# Reading a nanobody interface on the sulfurtransferase TusA

The starting design is a nanobody that rests its three binding loops, CDR1 to CDR3, against a mostly helical face of TusA, a sulfurtransferase from Pseudomonadota. Every structure and binding effect here, however believable, is computed rather than measured.

Target sequence: MTTSILDISINHHLDTQGLICPEPVMMLHRTVRKADGGDIIEILATDPATTRDIPNFCRHLGHTLVHQETLNDAPTYRYLVKKKSA

Starting nanobody: QVQLQESGGGLVQPGGSLRLSCAASGFTISDAIMSWVRQAPGEGREWVSTILVEVGMMYYADSVKGRFTIARDNVKNTLYLLMDSLKSDDTAVYYCARFPLEHFEFEYWGQGTQVTVSS

Modelled complex:
């Protein structure tokens, strides 16, 4: 059974549009520390450095990058990160 | 209570090097977000460098990239800034800061350490 990205419930919304390195990943780090294991965090960003930083953050801490896309807005990047379970 | 104390500043010639230290007490830097910022006379504060200590991800302002290195010693609970190839534009009071839990503003604790680059 395949779960569509459109069916994922989002627990936290993190808007970092207009912010530049290192602020988006700093905000993600603090949001993840407050989240429960298994929570889904949606991140919006406009800094292209986030395309490197957010996957690296997930890899280092063992979180799952569930989804990553580039929206056509100029561009806006959208990420879904699942916090690892204990 | 949280305290940060900067040291290691001084007078140095252009092209010289310095190592700044920031001793932390009241919290453990190993899982903190730590930064260096600087302020030249009559100017606003300028972000210099940040480390997400837990993951070891490091960031630098374009003005210092390739010349400055942020580092830490978790055993000594101390943050460092290794400054090479110093220029007169680097003259400033340097502060270390911890990123607060809310509002994403840096907090500056202590009086800073003066770095003066002149011939």
């Amino acid at each position: 059974m395949t779960t569509s990205i459109l069916d994922i419930s989002i627990n936290h919304h993190l808007d970092t549009q207009g912010l530049i390195c290192p602020e988006p990943v700093m905000m993600l780090h603090r949001t993840v520390r407050k989240a429960d294991g298994g929570d889904i965090i949606e991140i919006l960003a406009t800094d292209p450095a986030t395309t490197r930083d957010i996957p690296n953050f997930c890899r280092h801490l063992g979180h799952t990058l569930v989804h990553q896309e580039t929206l056509n807005d100029a561009p806006t990047y959208r990420y879904l990160v699942k916090k690892k379970s204990a | 209570q949280v305290q940060l104390q900067e040291s290691g500043g001084g007078l140095v010639q252009p092209g010289g090097s310095l190592r700044l230290s920031c001793a932390a007490s009241g919290f453990t830097i190993s899982d903190a977000i730590m930064s260096w910022v600087r302020q030249a006379p009559g100017e606003g504060r300028e972000w210099v460098s940040t480390i997400l200590v837990e993951v070891g991800m490091m960031y630098y302002a374009d003005s210092v990239k390739g010349r400055f290195t942020i580092a830490r010693d978790n055993v000594k609970n101390t943050l460092y800034l290794l400054m090479d190839s110093l220029k007169s534009d680097d003259t400033a009071v340097y502060y270390c800061a911890r990123f607060p839990l809310e509002h994403f503003e840096f907090e500056y604790w202590g009086q800073g350490t003066q770095v003066t680059v002149s011939s």

Residues are numbered sequentially along each chain, not by an antibody scheme. In CDR2, Leu52 touches target Val25, Val55 and Met57 lie along the target helix spanning Asp53 to Leu61, and Tyr59 meets target Cys21, Pro22, Val25 and Asp53. Hydrophobic CDR3 side chains cover target Met26, Met27 and Arg30, while Asp31 in CDR1 forms a salt bridge with target Arg33.

Each candidate mutates the best nanobody so far, called the reference, and is compared with it.

## Candidate 1

Q: What follows from valine in place of Leu52 together with alanine in place of Val55?

A: A predicted gain, making this the reference. In CDR2, position 52 trades target Val25 for Met26 and His29, while position 55 trades packing against target His60 and Leu61 for a backbone hydrogen bond to His60. Smaller side chains may let the loop settle differently, but this pair alone cannot assign the credit.

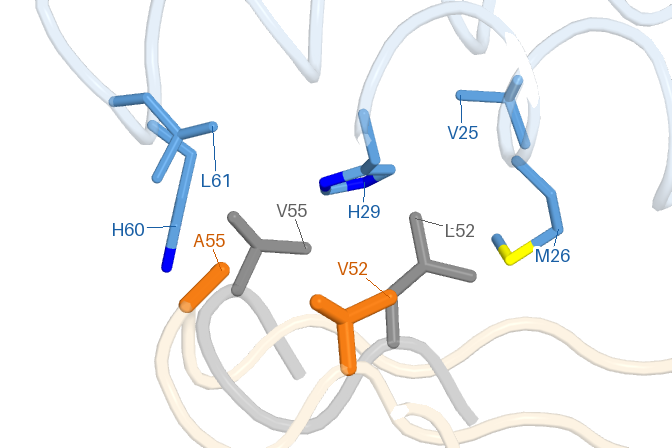
Valine in place of Leu52 and alanine in place of Val55, old side chains gray and new orange, with target Val25, Met26, His29, His60 and Leu61 in blue. Throughout, dashed lines are the polar contacts of just the one model drawn; the description keeps to bonds found in a majority of the models.

## Candidate 2

Q: How does arginine fare in place of Tyr59?

A: Computed binding goes down sharply. In the reference, tyrosine lies against target Val25, Met26, His29 and Asp53 and hydrogen-bonds to His29. With arginine, the nanobody cannot be placed reliably; a flexible, charged chain probably suits this partly hydrophobic patch poorly.

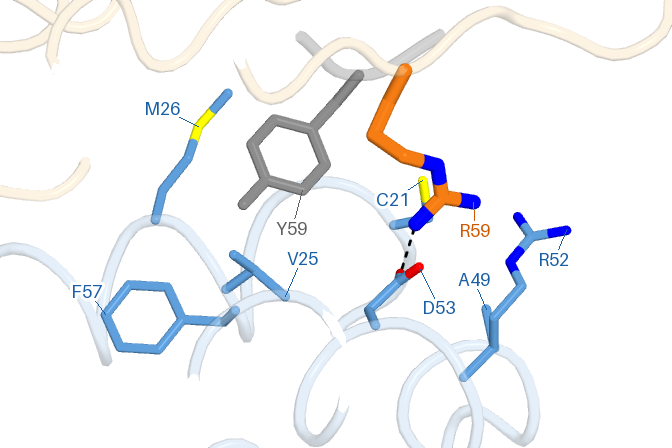
Arginine in place of Tyr59, with target Val25, Met26, Arg52 and Asp53.

## Candidate 3

Q: What about proline in place of Glu102, in CDR3?

A: Predicted binding is reduced. Glutamate only grazes target Arg30, and proline only grazes target Met27. Yet the nanobody shifts, and among other changes its Val52 leaves target Met26 and its Met57 leaves target His29. Proline may act by constraining the loop's backbone.

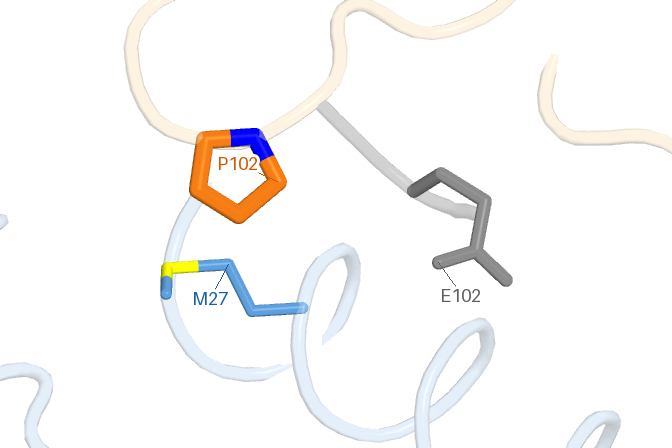
Proline in place of Glu102, with target Met27 and the old binder laid onto the new pose.

## Candidate 4

Q: What happens with valine in place of Ala55?

A: Computed binding goes up, and this becomes the reference. The backbone hydrogen bond to target His60 gives way to hydrophobic contact with target Leu61, apparently a worthwhile exchange. Only Val52 now differs from the start, so that mutation earns credit of its own.

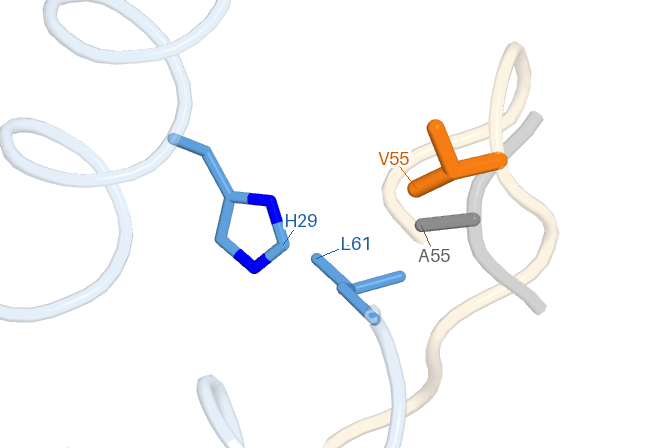
Valine in place of Ala55, with target His29 and Leu61.

## Candidate 5

Q: What does glutamate in place of Tyr59 do?

A: It brings a large predicted loss. The ring that covers target Val25, Met26 and His29 is gone, and no dependable binding arrangement emerges. A negative charge near target Asp53 may add to the cost.

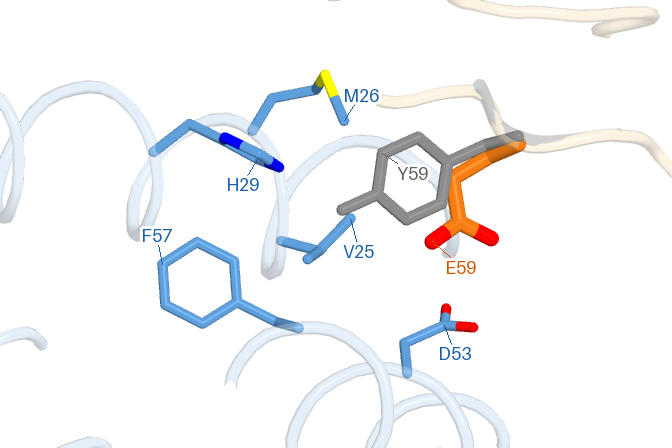
Glutamate in place of Tyr59, laid onto the earlier pose, with target Val25, Met26, His29 and Asp53.

## Candidate 6

Q: And serine in place of Tyr59?

A: This candidate is far less likely to bind, by the model, and its placement is uncertain. Serine has a hydroxyl, but is presumably too short to reproduce tyrosine's hydrogen bond to target His29 or its packing.

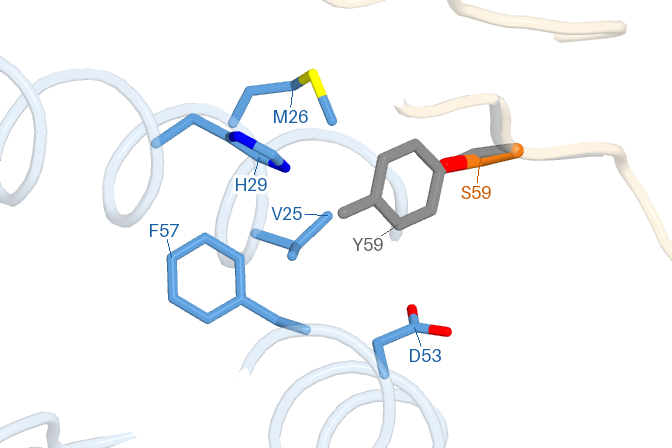
Serine in place of Tyr59, laid onto the earlier pose, with target Val25, Met26 and His29.

## Candidate 7

Q: How does phenylalanine in place of Tyr59 compare?

A: It is expected to be a much weaker binder. The ring touches target Val25 and Asp53, but loses target Met26 and His29, hydrogen bond included. Since only the hydroxyl is removed, that group probably holds the ring in position.

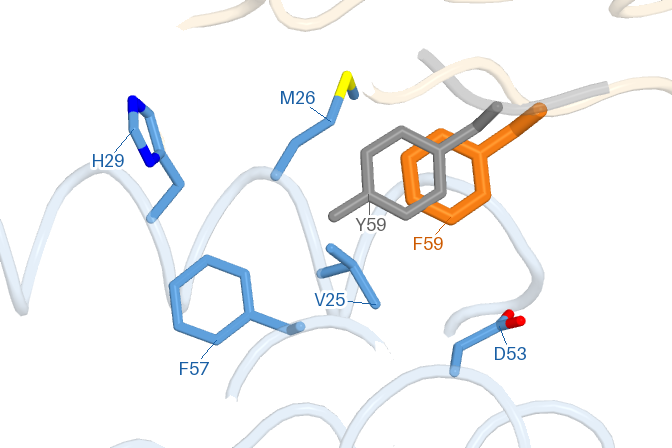
Phenylalanine in place of Tyr59, with target Val25, Met26, His29 and Asp53.

## Candidate 8

Q: In CDR3, what comes of methionine in place of Phe104?

A: Predicted binding is essentially unchanged, so the reference stays. Phenylalanine just brushes target Glu23, whereas methionine rests against it, as the binder's Phe99 now does. Nonpolar contact with a charged residue may be worth little.

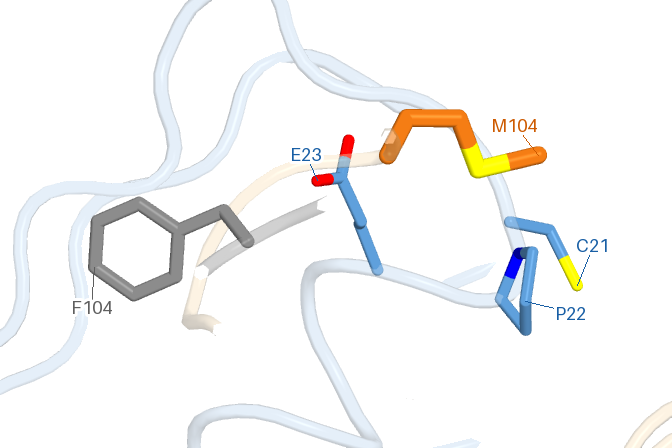
Methionine in place of Phe104, with target Cys21, Pro22 and Glu23 and the old binder laid onto the new pose.

## Candidate 9

Q: In CDR2, what about leucine in place of Met57?

A: A predicted loss. Methionine reaches target His29, Phe57, His60 and Leu61, while leucine keeps only His60 and Leu61. The salt bridge from binder Asp62 to target Arg52 also disappears. A longer, unbranched chain seems better at spanning these helices.

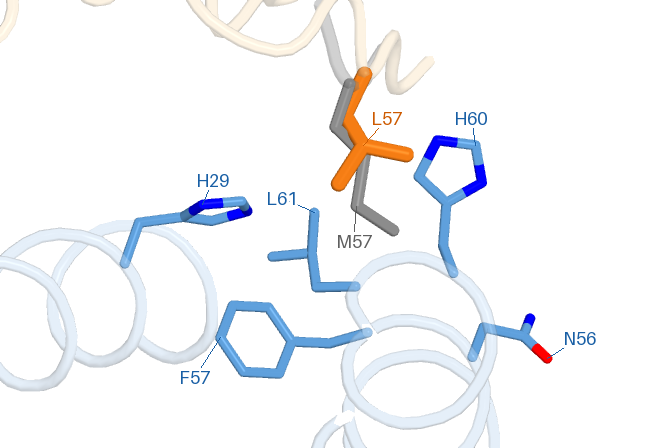
Leucine in place of Met57, with target His29, Phe57, His60 and Leu61.

## Candidate 10

Q: What is the effect of aspartate in place of Phe99?

A: Computed binding goes down. This CDR3 position loses its hold on target Met26, whose nonpolar side chain is an unlikely partner for a carboxylate. New contacts nearby, including binder Pro100 against target Met26, apparently do not compensate.

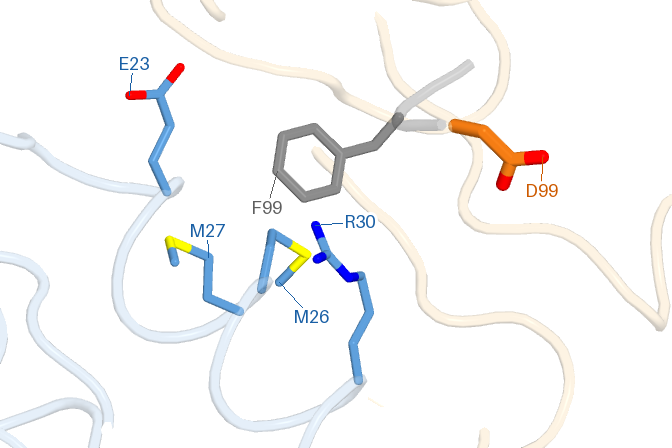
Aspartate in place of Phe99, with target Glu23, Met26, Met27 and Arg30.

## Candidate 11

Q: How does arginine in place of Phe106 fare?

A: Computed binding stays about level, and the mutation is not kept. Neither residue makes lasting contact with the target, which may explain why this CDR3 position accepts such different chemistry.

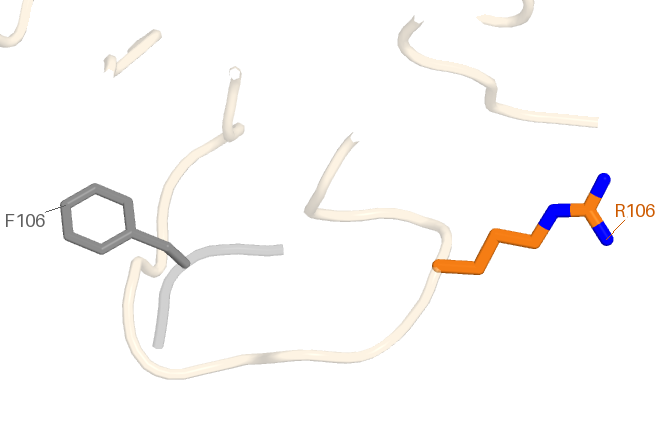
Arginine in place of Phe106, with the old binder laid onto the new pose and no target residue close enough to draw.

## Candidate 12

Q: What about glutamine in place of His103, also in CDR3?

A: It is about as likely to bind, by the model, and the reference stands. Histidine has no stable target partner, while glutamine gains a backbone hydrogen bond to target Arg30. The contacts do not explain why that brings no benefit.

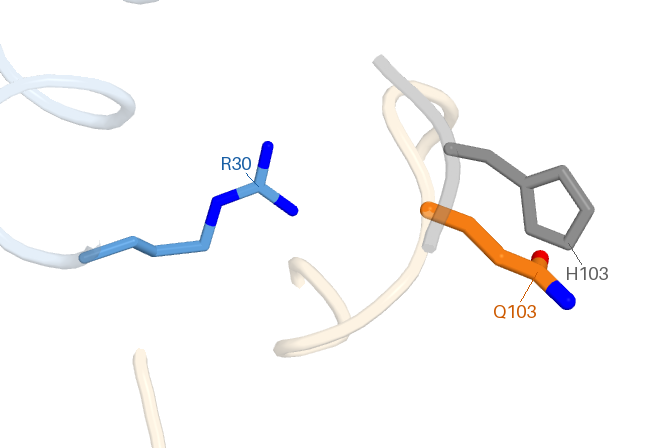
Glutamine in place of His103, with target Arg30.

## Candidate 13

Q: What happens with tryptophan in place of Tyr59?

A: Predicted binding is greatly reduced. Tryptophan lies against target Cys21, Pro22, Val25 and Asp53, hydrogen-bonding to Asp53 instead of His29. The nanobody shifts, and its Thr50 and Val52 both leave target Met26. The larger ring seems to fit only at its neighbours' expense.

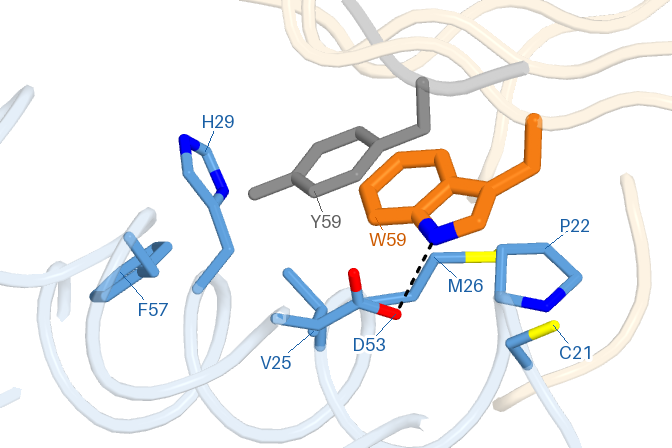
Tryptophan in place of Tyr59, with target Cys21, Pro22, Val25, His29 and Asp53.

## Candidate 14

Q: And tyrosine in place of Phe99?

A: Predicted binding is about the same, so Phe99 stays. Either ring rests on target Met26. Set beside the aspartate result, this suggests that the ring's packing matters and an added hydroxyl is merely tolerated.

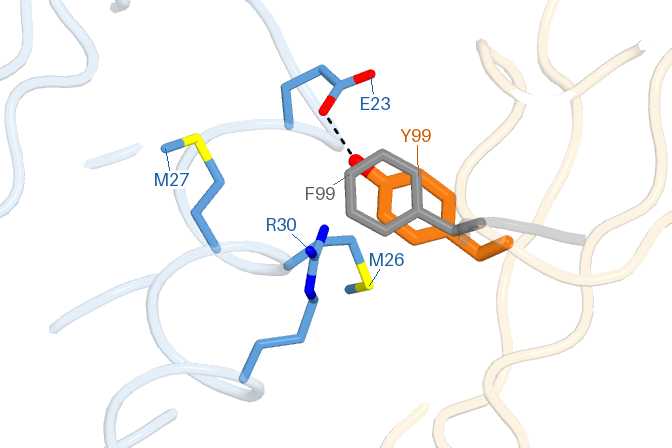
Tyrosine in place of Phe99, with target Glu23, Met26, Met27 and Arg30.

## Candidate 15

Q: What follows from aspartate in place of Met57 plus glutamate in place of His103?

A: A large predicted loss. Binder Glu103 gains a salt bridge to target Lys34, but binder Asp57 keeps only target His29, against which binder Tyr59 no longer packs. Lost hydrophobic contact at position 57 is a plausible cause, though neither mutation is tested alone.

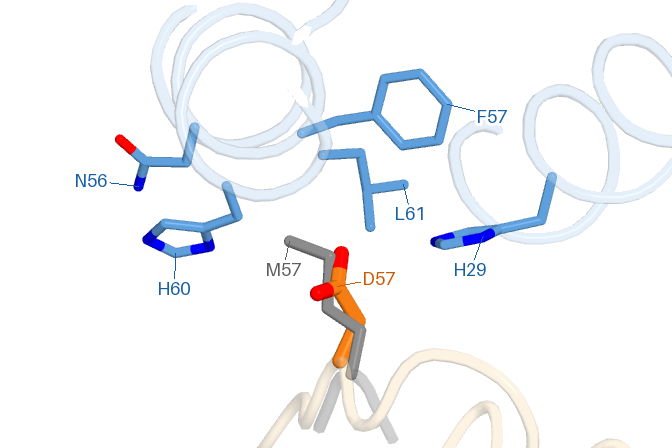
Aspartate in place of Met57, with target His29, Phe57, His60 and Leu61.

## Candidate 16

Q: What about tyrosine in place of Val55 plus isoleucine in place of Met57?

A: Computed binding goes down steeply. Tyrosine touches target Leu61 as valine does, while isoleucine, like leucine, misses target His29 and Phe57. Shorter reach at position 57, extra bulk at 55, or both could be responsible.

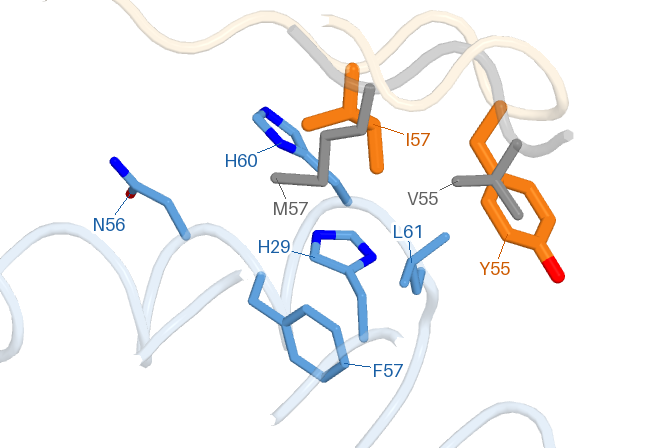
Tyrosine in place of Val55 and isoleucine in place of Met57, with target His29, Phe57, His60 and Leu61.

## Candidate 17

Q: What does serine in place of Pro100 do in CDR3?

A: Predicted binding is improved, and this becomes the reference. Proline only skims target Arg30, and serine has no consistent target contact. Elsewhere, binder Leu101 gains contact with target Arg33, binder Lys65 meets target Arg52 despite their like charges, and binder Val55 adds a backbone hydrogen bond to target His60. The effect looks indirect, perhaps through a freer backbone.

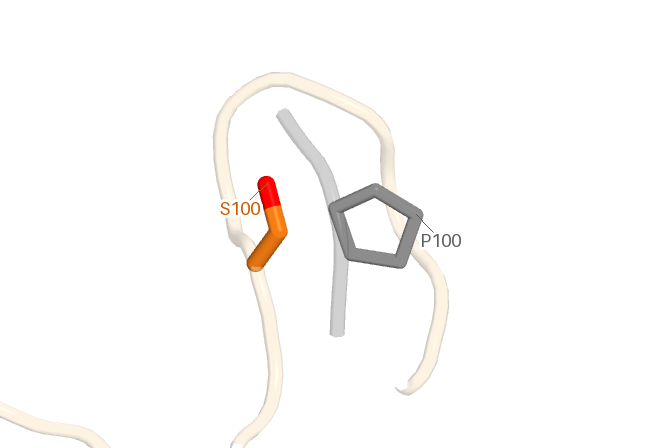
Serine in place of Pro100, with no target residue close enough to draw.

## What TusA wants from a binder

Candidate 17 is the best overall. With valine in place of Leu52 and serine in place of Pro100, it is expected to be a much stronger binder than the start.

Final nanobody: QVQLQESGGGLVQPGGSLRLSCAASGFTISDAIMSWVRQAPGEGREWVSTIVVEVGMMYYADSVKGRFTIARDNVKNTLYLLMDSLKSDDTAVYYCARFSLEHFEFEYWGQGTQVTVSS

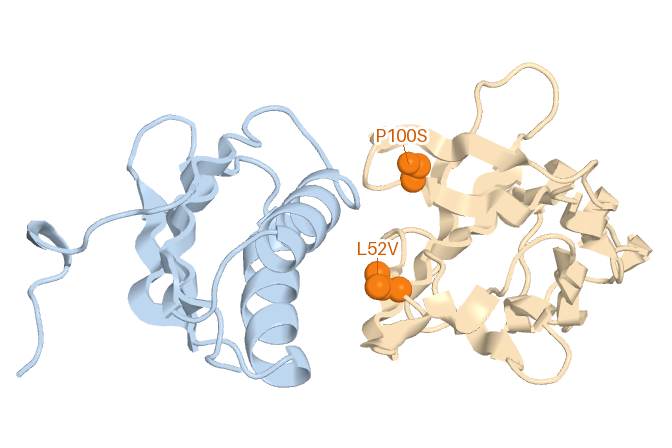
The final complex, target pale blue and binder pale orange, with side chains that differ from the start as orange spheres.

The predictions favor a closely fitted, largely hydrophobic surface around target Met26 and His29, extending to His60 and Leu61. On the binder, that means tyrosine at 59 for both ring and hydroxyl, long and flexible methionine at 57, and compact valines at 52 and 55. In CDR3, they favor an aromatic ring at 99 and serine over proline at 100, with Leu101 and Phe104 adding nonpolar contact. Positions 103, 104 and 106 tolerate the single mutations tried.

The predictions argue against replacing Tyr59, putting shorter or branched side chains at 57, placing aspartate at 99, or introducing proline at 102.